# Shaping a minibinder against copper resistance protein B

The target was copper resistance protein B from Pseudomonadota.

Target sequence: MKLVWRSEGERVQGAEGFEALENQLRLQFPVSTFFDAVVGIQASTPDGMPDRYNAVLGLKGLAPQWFEIDADLYLSDHSFFRFEGEYEAMLTNRLILTPNLELTVPLQDDLAYDQAAGGATIEAGLRLSYDLIDRAVSPYIGVNYERSYGGTADLIRAAGDKNGMLSVVFGTRLMF

Starting minibinder: GEELIEAALEAARRFSELAERLAALGPDELDYSITIEIDEPDDDVAVPVFLELRATPETLEELRRRLAERADDN

Predicted starting complex, target first:
């Protein structure tokens, strides 16, 4: 059994604060050779929108070589499903190509968050990294595409935003 | 333990300061994200931190233009 704290924040220049800010506390325990069950709690506390709190039930999969999969159900008055998957393709001992996919599906409308039940958002990325300093620092470059669908796309467009966005990404993983 | 978590938070703070300085060069949106995952907070398990800048091609072109202007100005 493993206790995990996950924190993720995203900010767009010109916003007053984080447009997405999330914290989770997760208990992960093995239920099979390749899967852990997850129970936990999650808080979304972005600036400019109401706070949201969820119970979390999920599955985390670790294939023996390269796949990481998370399938999580977030339960509240504004429940949603999230799937995350990534695969590490080792091109060399240090050069790694990592495709990833995130799918978010609202199960109920959440108009304050521009989400409509059944209107999915998909994010797909491809990142090329280079391991440095015994893998303590792994700078990378890549591309990322995010797109919404259905009623979620309609809400986003009605708010004056695009429902699809292609970005170039630059970053690093740091291991402390 | 606590030393690894503090180092991860300090790296995230320094990254956000850098991202804000880069964003100040232009009016276009420059996104950044920070992800921290802490397994077994009481253990000596590594703390991964993902620090990422995201920019549309339009934003990158504007940033390139402004940096070129600063190089010409000195």
């Amino acid at each position: 059994m493993k206790l995990v704290w996950r924190s993720e924040g995203e900010r767009v220049q010109g916003a007053e604060g984080f447009e997405a800010l999330e914290n989770q506390l997760r208990l992960q325990f093995p239920v099979s050779t390749f899967f852990d069950a997850v129970v936990g709690i999650q808080a979304s506390t972005p600036d400019g929108m109401p706070d949201r709190y969820n119970a979390v039930l999920g599955l985390k999969g670790l294939a023996p070589q390269w796949f990481e999969i998370d399938a999580d159900l977030y339960l509240s008055d504004h429940s949603f499903f999230r799937f995350e998957g990534e695969y590490e393709a080792m091109l060399t001992n240090r050069l790694i190509l990592t495709p990833n996919l995130e799918l978010t599906v609202p199960l109920q409308d959440d108009l304050a968050y521009d989400q409509a039940a059944g209107g999915a958002t998909i994010e797909a990325g491809l990142r090329l990294s280079y391991d440095l300093i015994d893998r303590a620092v792994s700078p990378y470059i890549g591309v990322n595409y995010e797109r919404s669908y259905g009623g979620t796309a309609d809400l986003i467009r009605a708010a004056g935003d695009k429902n699809g966005m292609l970005s170039v990404v630059f970053g690093t993983r740091l291991m402390f | 333990g606590e030393e690894l978590i503090e180092a991860a938070l300090e790296a995230a703070r320094r990254f956000s300061e850098l991202a804000e300085r880069l964003a100040a060069l232009g009016p276009d949106e420059l996104d950044y994200s920070i992800t921290i995952e802490i397994d077994e907070p009481d253990d000596d398990v590594a703390v991964p931190v993902f620090l990422e800048l995201r920019a549309t091609p339009e934003t990158l072109e504007e940033l390139r233009r402004r940096l070129a202007e600063r190089a010409d100005d000195n």

All structures and outcomes here were computed rather than measured, with each effect drawn from a comparison of predicted interfaces.

## The second strand and its surroundings

Round 1 swapped L to H at position 30 and L to W at position 53, and the pair lowered predicted binding. In the binder's loop, position 30 traded its backbone hydrogen bond with target Q13 for one with R11. On the second strand, W53 kept its backbone pairing with target F170 and added packing against F170 and G171. Meanwhile L4, A7 and A8 on the binder's first helix left target F176 and F15 took their place, suggesting that the helix had been displaced. The starting design stayed.

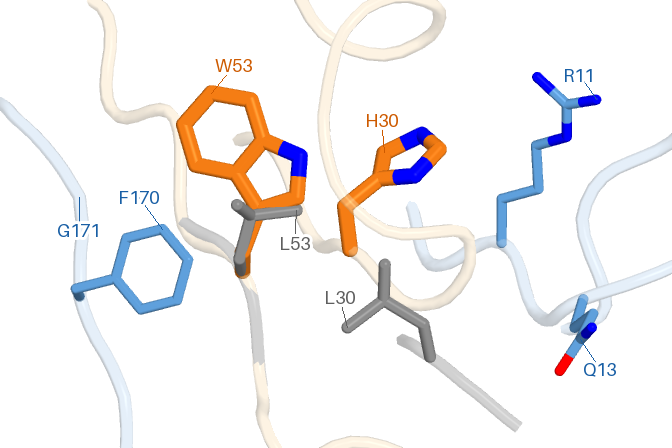
The swaps L to H at position 30 and L to W at position 53 near target R11, Q13, F170 and G171, with old side chains gray, new ones orange and target residues blue. Only one of the repeated predictions is pictured each time, with dashes for its possible hydrogen bonds; only those that persist from model to model count as bonds in the text.

Round 2 evaluated L to A at position 51 with L to F at position 53. This binder was predicted to bind more weakly than the best design so far. Its A51 still paired with the backbone of target T172 but lacked the leucine's reach to T172 and L174. F53 settled against target F170, while binder L60 lost that ring. Stripping hydrophobic cover from the strand may have cost more than the new aromatic contact returned.

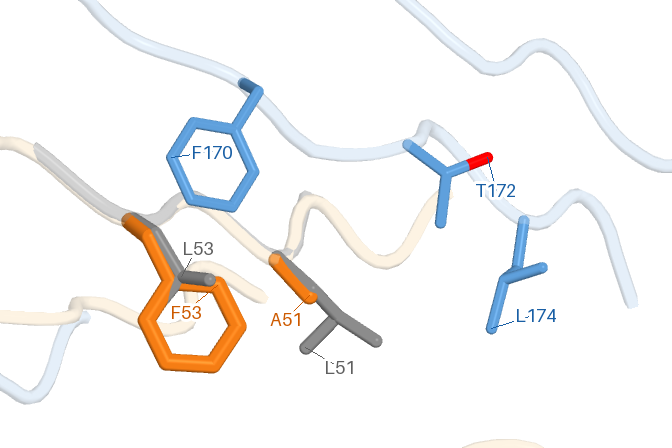
The swaps L to A at position 51 and L to F at position 53, with target F170, T172 and L174.

Round 3 combined V to I at position 45 with L to F at position 53 and, versus the best design so far, bound worse in the prediction. Loop position 45 only grazed target F176 with either side chain. F53 again met target F170, and binder L4, A7 and A8 again left F176, despite a new salt bridge elsewhere between binder E58 and target K162. A ring at 53 might crowd the interface, though it was never tested alone.

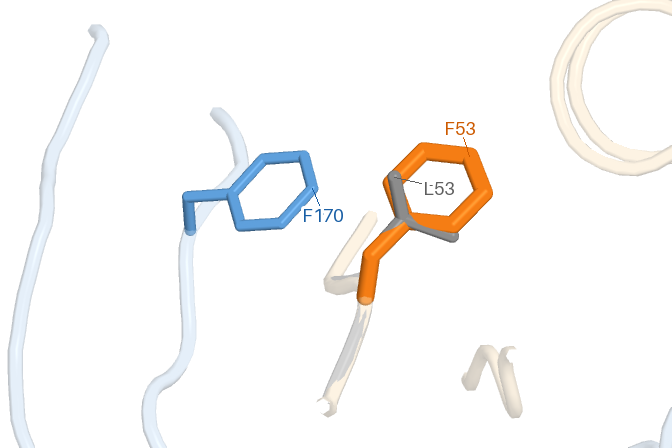
The swap L to F at position 53, with target F170.

In round 4, the form with L to V at position 4 and V to G at position 49 was modelled to grip about as tightly, and was not kept. Both binder positions lost their packing on target F176, but G49 preserved the backbone bond with L174. New backbone bonds from binder D28 and L30 to target Q13 and R11 may have compensated.

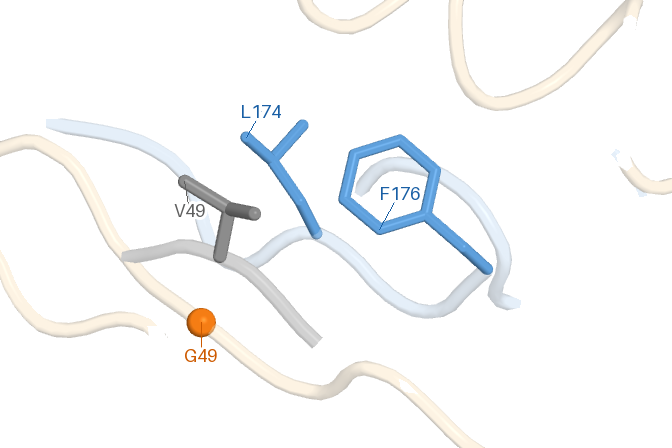
The swap V to G at position 49, with target L174 and F176.

Round 5 swapped A to M at position 55, which raised predicted binding. At this end of the binder's second strand, alanine had offered only a backbone bond with target V168. Methionine kept it and also lay against target F170. A long, flexible, nonpolar side chain suits an aromatic face, and probably covered surface that alanine could not reach. This became the best design so far.

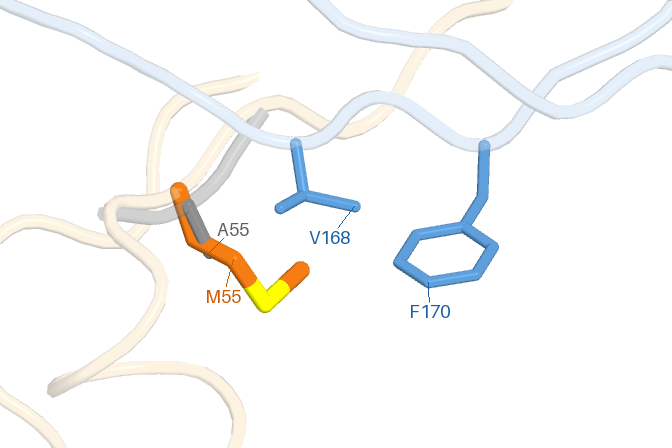
The swap A to M at position 55, with target V168 and F170.

## The paired strands and the loop beside target Q13

Round 6 evaluated I to V at position 34 with L to H at position 53. This binder was predicted to bind far more weakly than the best design so far. The original residues had paired with target G9 and F170, one from each binder strand, but the variant could not be placed reliably on the target. A polar histidine may be unwelcome near F170, though there were no trustworthy contacts to check this against.

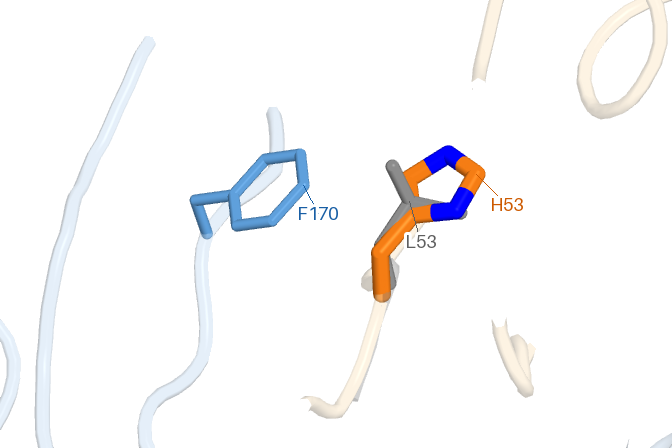
The swap L to H at position 53, with target F170.

Round 7 brought L to F at position 30 and P to N at position 57, which bound far worse than the best design so far in the model. Binder F30 kept the backbone bond with target Q13 and added packing there. N57, in the second helix, brushed only target L166 where proline had also brushed V168, and binder L60 slipped off F170. Losing proline's rigidity may have loosened that helix, but these small changes hardly explained so large a drop.

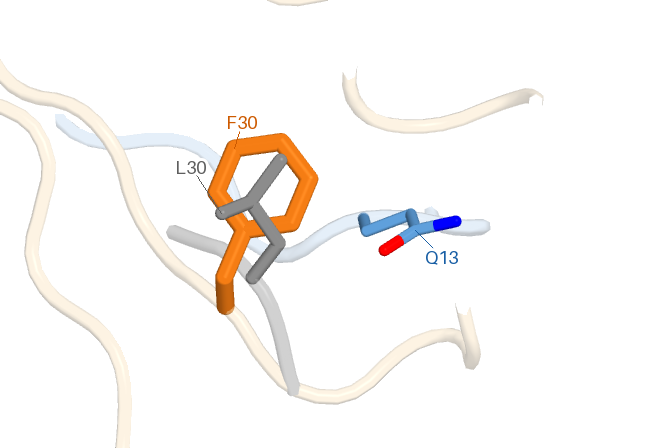
The swap L to F at position 30, with target Q13.

In round 8, the form with A to V at position 19 and F to T at position 50 was predicted to grip more tightly. Position 19, in the binder's first helix, had no lasting target contact either way. On the second strand, F50 had leaned on target R173, whereas T50 leaned on Y140. Threonine is small and favors strands, which may have suited this spot. Binder Y32 also gained a hydrogen bond to target R11, and E37 a salt bridge with R6, while binder E20 lost its bridge to R11. Neither swap could be credited alone, and both were carried forward.

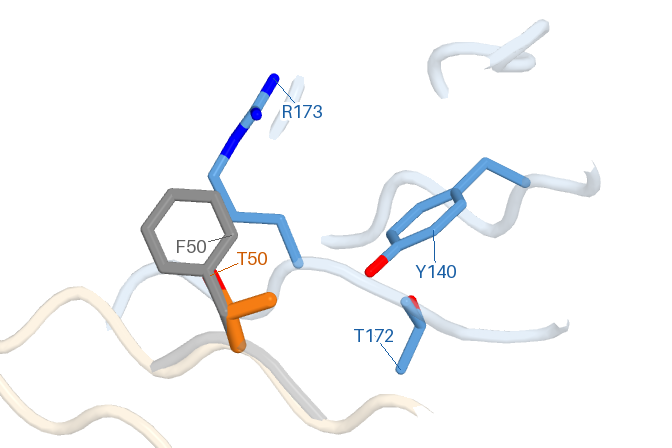
The swap F to T at position 50, with target Y140, T172 and R173.

Round 9 swapped Y to E at position 32, which kept predicted binding roughly steady. On the binder's first strand, tyrosine had packed against target R11 and hydrogen-bonded to it. Glutamate kept the backbone pairing, formed a salt bridge with R11 and hydrogen-bonded to Q13. Among other shifts, binder E52 lost its bridge to target R127. The arginine seemed about equally well served by a ring or an opposite charge, and Y32 stayed.

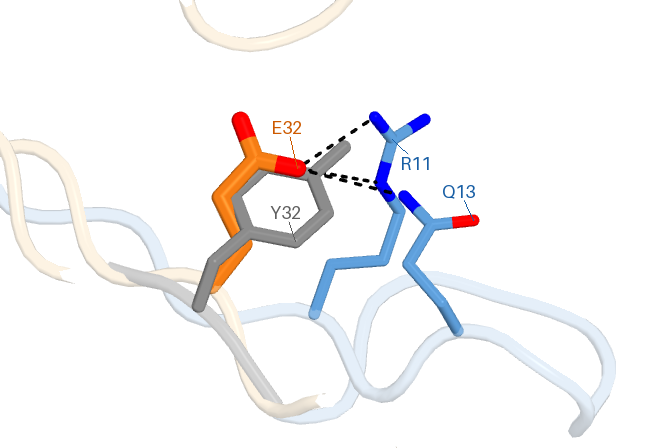
The swap Y to E at position 32, with target R11 and Q13.

Round 10 evaluated E to D at position 37 with L to I at position 60. This binder was expected to bind more weakly than the best design so far. Its shorter D37 still bridged to target R6 but rested on R6 instead of V4. In the second helix, I60 touched target V168 and F170 just as leucine had. With so much conserved, the contacts gave no clear reason for the loss.

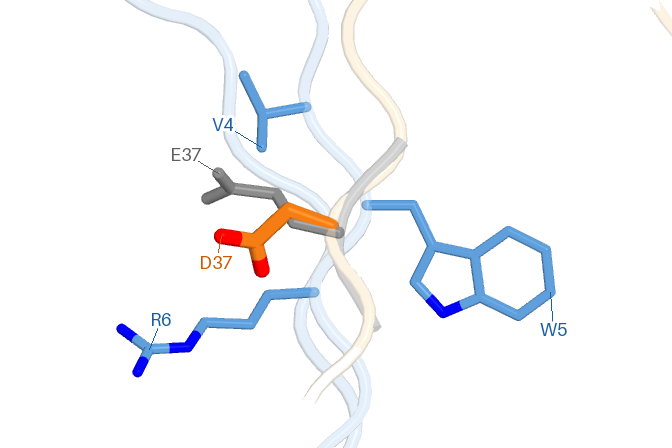
The swap E to D at position 37, with target V4, W5 and R6.

Round 11 paired E to G at position 29 with E to K at position 40 and, versus the best design so far, bound better in the prediction. Binder E29 had merely skimmed target V12, whereas G29 hydrogen-bonded through its backbone to Q13. Its neighbors L30 and D31 also gained hydrogen bonds to Q13, and D31 no longer sat close to the like charges of target E10 and E19. K40 simply kept the backbone pairing with target L3. Glycine's flexibility may have let the loop settle, although the swaps were not separated. Both were kept.

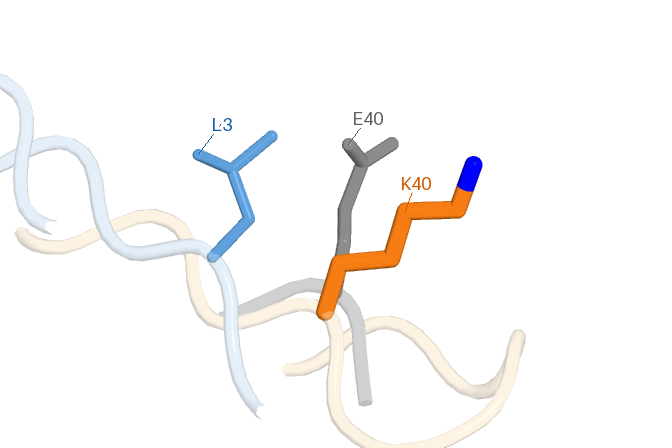
The swap E to K at position 40, with target L3.

## The helices and the strand faces

In round 12, the form with A to G at position 8 and L to A at position 60 was predicted to grip about as tightly, and was not adopted. Binder G8 now hardly reached target F176, and A60 gave up both V168 and F170. Binder P57 moved against V168, and with M55 available to cover F170, the leucine's contacts may have been partly redundant.

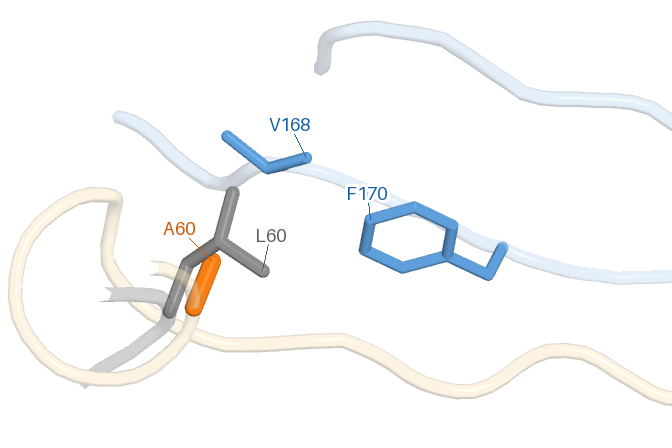
The swap L to A at position 60, with target V168 and F170.

Round 13 swapped I to H at position 34 and L to W at position 53, and predicted binding fell sharply. Binder H34 retained the backbone pairing with target G9, hydrogen-bonded to S7 and pressed against S7, E8, G9 and F18. W53 covered target F170 and G171. As in round 1, binder L4, A7 and A8 left target F176, this time replaced by F15 and L18. The added bulk probably forced the helix aside, so extra contacts did not mean a better fit.

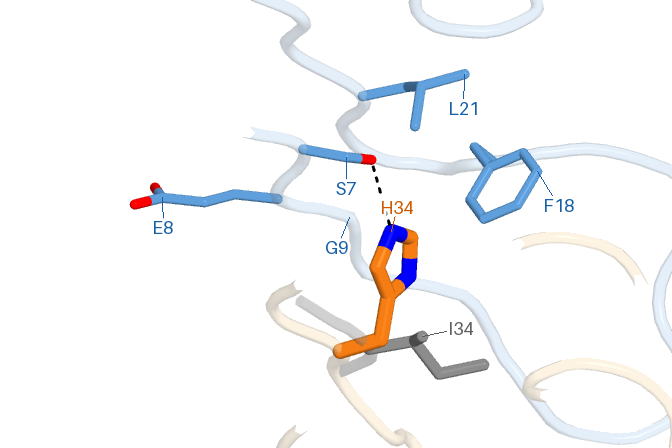
The swap I to H at position 34, with target S7, E8, G9, F18 and L21.

Round 14 evaluated S to L at position 33 with V to Q at position 49. This binder was predicted to bind far more weakly than the best design so far, and no dependable placement emerged. Binder S33 had rested on target E10, and V49 on F176. Leucine beside an acid and glutamine beside an aromatic ring were both plausible mismatches. Since glycine at 49 had been tolerated in round 4, losing valine's packing was unlikely to be the whole cause.

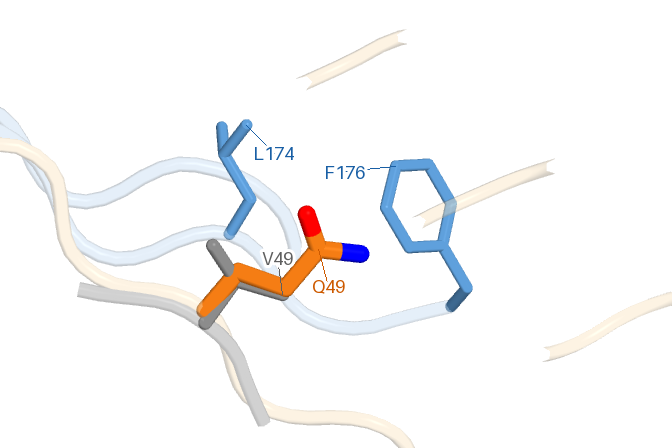
The swap V to Q at position 49, with target L174 and F176.

Round 15 tried P to K at position 27 with L to M at position 30, which bound worse than the best design so far in the model. Binder P27 and L30 had both hydrogen-bonded through their backbones to target Q13. K27 scarcely reached it, M30 paired with R11 instead, and G29 let go of Q13 too. Binder D31 returned to the vicinity of acidic target E10. The loop appeared to have slipped out of the arrangement reached in round 11.

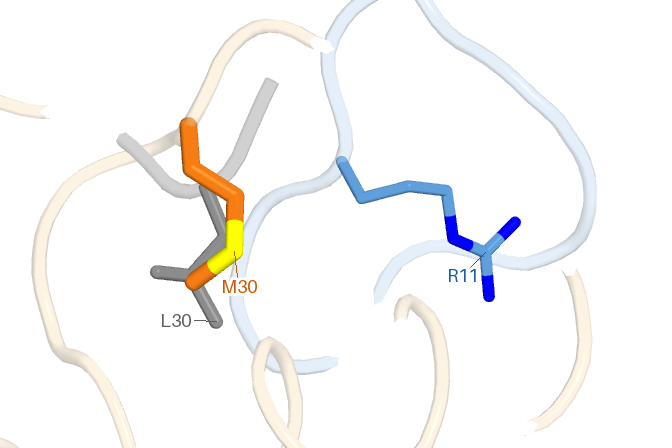
The swap L to M at position 30, with target R11 and the old binder superposed on the new pose.

In round 16, the form with M to Q at position 55 was predicted to grip far less tightly. Binder Q55 kept the backbone bond with target V168 but lost the packing on F170. Further away, binder A11 left target F176, and P27 and G29 lost Q13. Glutamine is about as long as methionine, so this swap and round 5 together suggested that the position needed nonpolar character as well as reach.

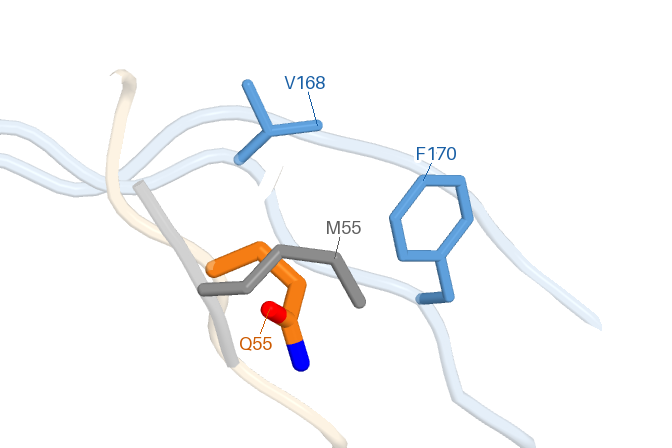
The swap M to Q at position 55, with target V168 and F170.

Round 17 swapped A to F at position 8, which lowered predicted binding. Alanine on the binder's first helix had sat against target F176, but the much larger phenylalanine made only glancing contact, and binder A11 lost F176 as well. Given that glycine had been tolerated in round 12, this spot probably had room only for something small.

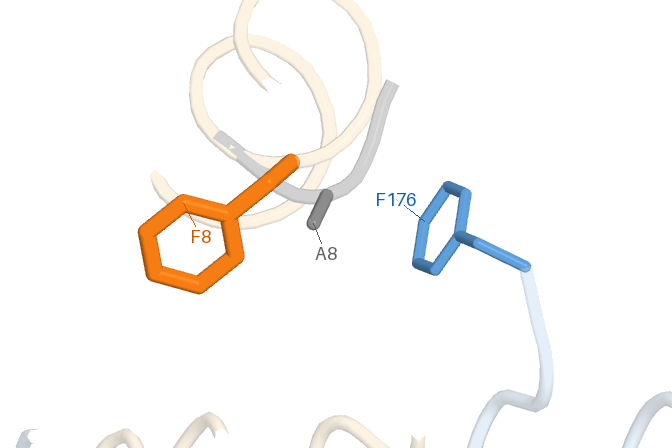
The swap A to F at position 8, with target F176.

Round 18 evaluated L to T at position 51 with M to S at position 55. This binder was predicted to bind far more weakly than the best design so far and had no credible docked position. The swaps replaced the binder's nonpolar contacts with target T172 and F170 by short polar side chains. That agreed with rounds 2 and 16, though the blame could not be divided.

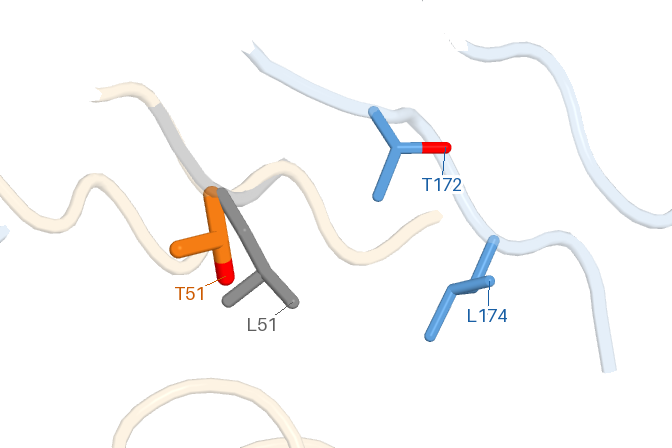
The swap L to T at position 51, with target T172 and L174.

## What the target wants

The best design overall came from round 11 and carried A to V at position 19, E to G at position 29, E to K at position 40, F to T at position 50 and A to M at position 55. Its interface was modelled with confidence, and it was predicted to bind far better than the start.

Final minibinder: GEELIEAALEAARRFSELVERLAALGPDGLDYSITIEIDKPDDDVAVPVTLELRMTPETLEELRRRLAERADDN

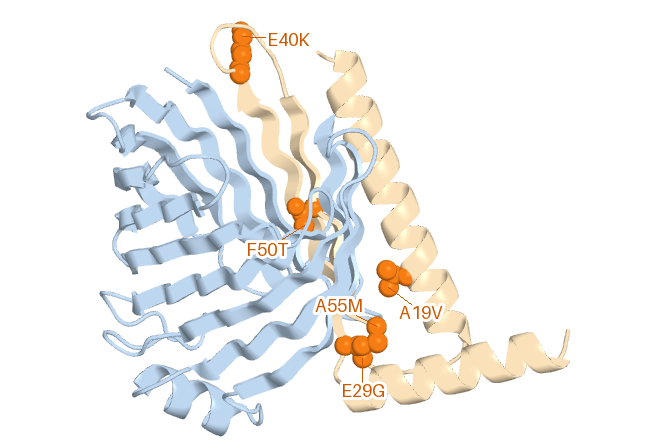
The whole final complex, with the target pale blue, the binder pale orange and side chains that differ from the start as orange spheres.

The predictions favored a binder that paired its backbone with both target edge strands: positions 32 to 40 along R11 to L3, and positions 47 to 55 along F176 to V168. The clearest side-chain preference was for a long nonpolar residue at 55, with methionine against target F170. Leucines at 51 and 53 and isoleucine at 34 were never bettered, although each was only changed alongside another residue. Target F176 was best met by a compact helix face, with binder L4, A7, A8 and A11.

On the polar side, the favored design held target Q13 with a loop containing P27, G29 and L30, and kept D31 clear of target acids. Tyrosine or glutamate at 32 suited target R11, and T50 lay against Y140. Binder E37, D39, E52 and R54 met opposite charges at target R6, K2, R127 and E123.

The predictions argued against a polar residue at 55 and bulk at 8. Less directly, they disfavored rings at 34 or 53, short side chains at 51 and changes that pulled the loop off target Q13.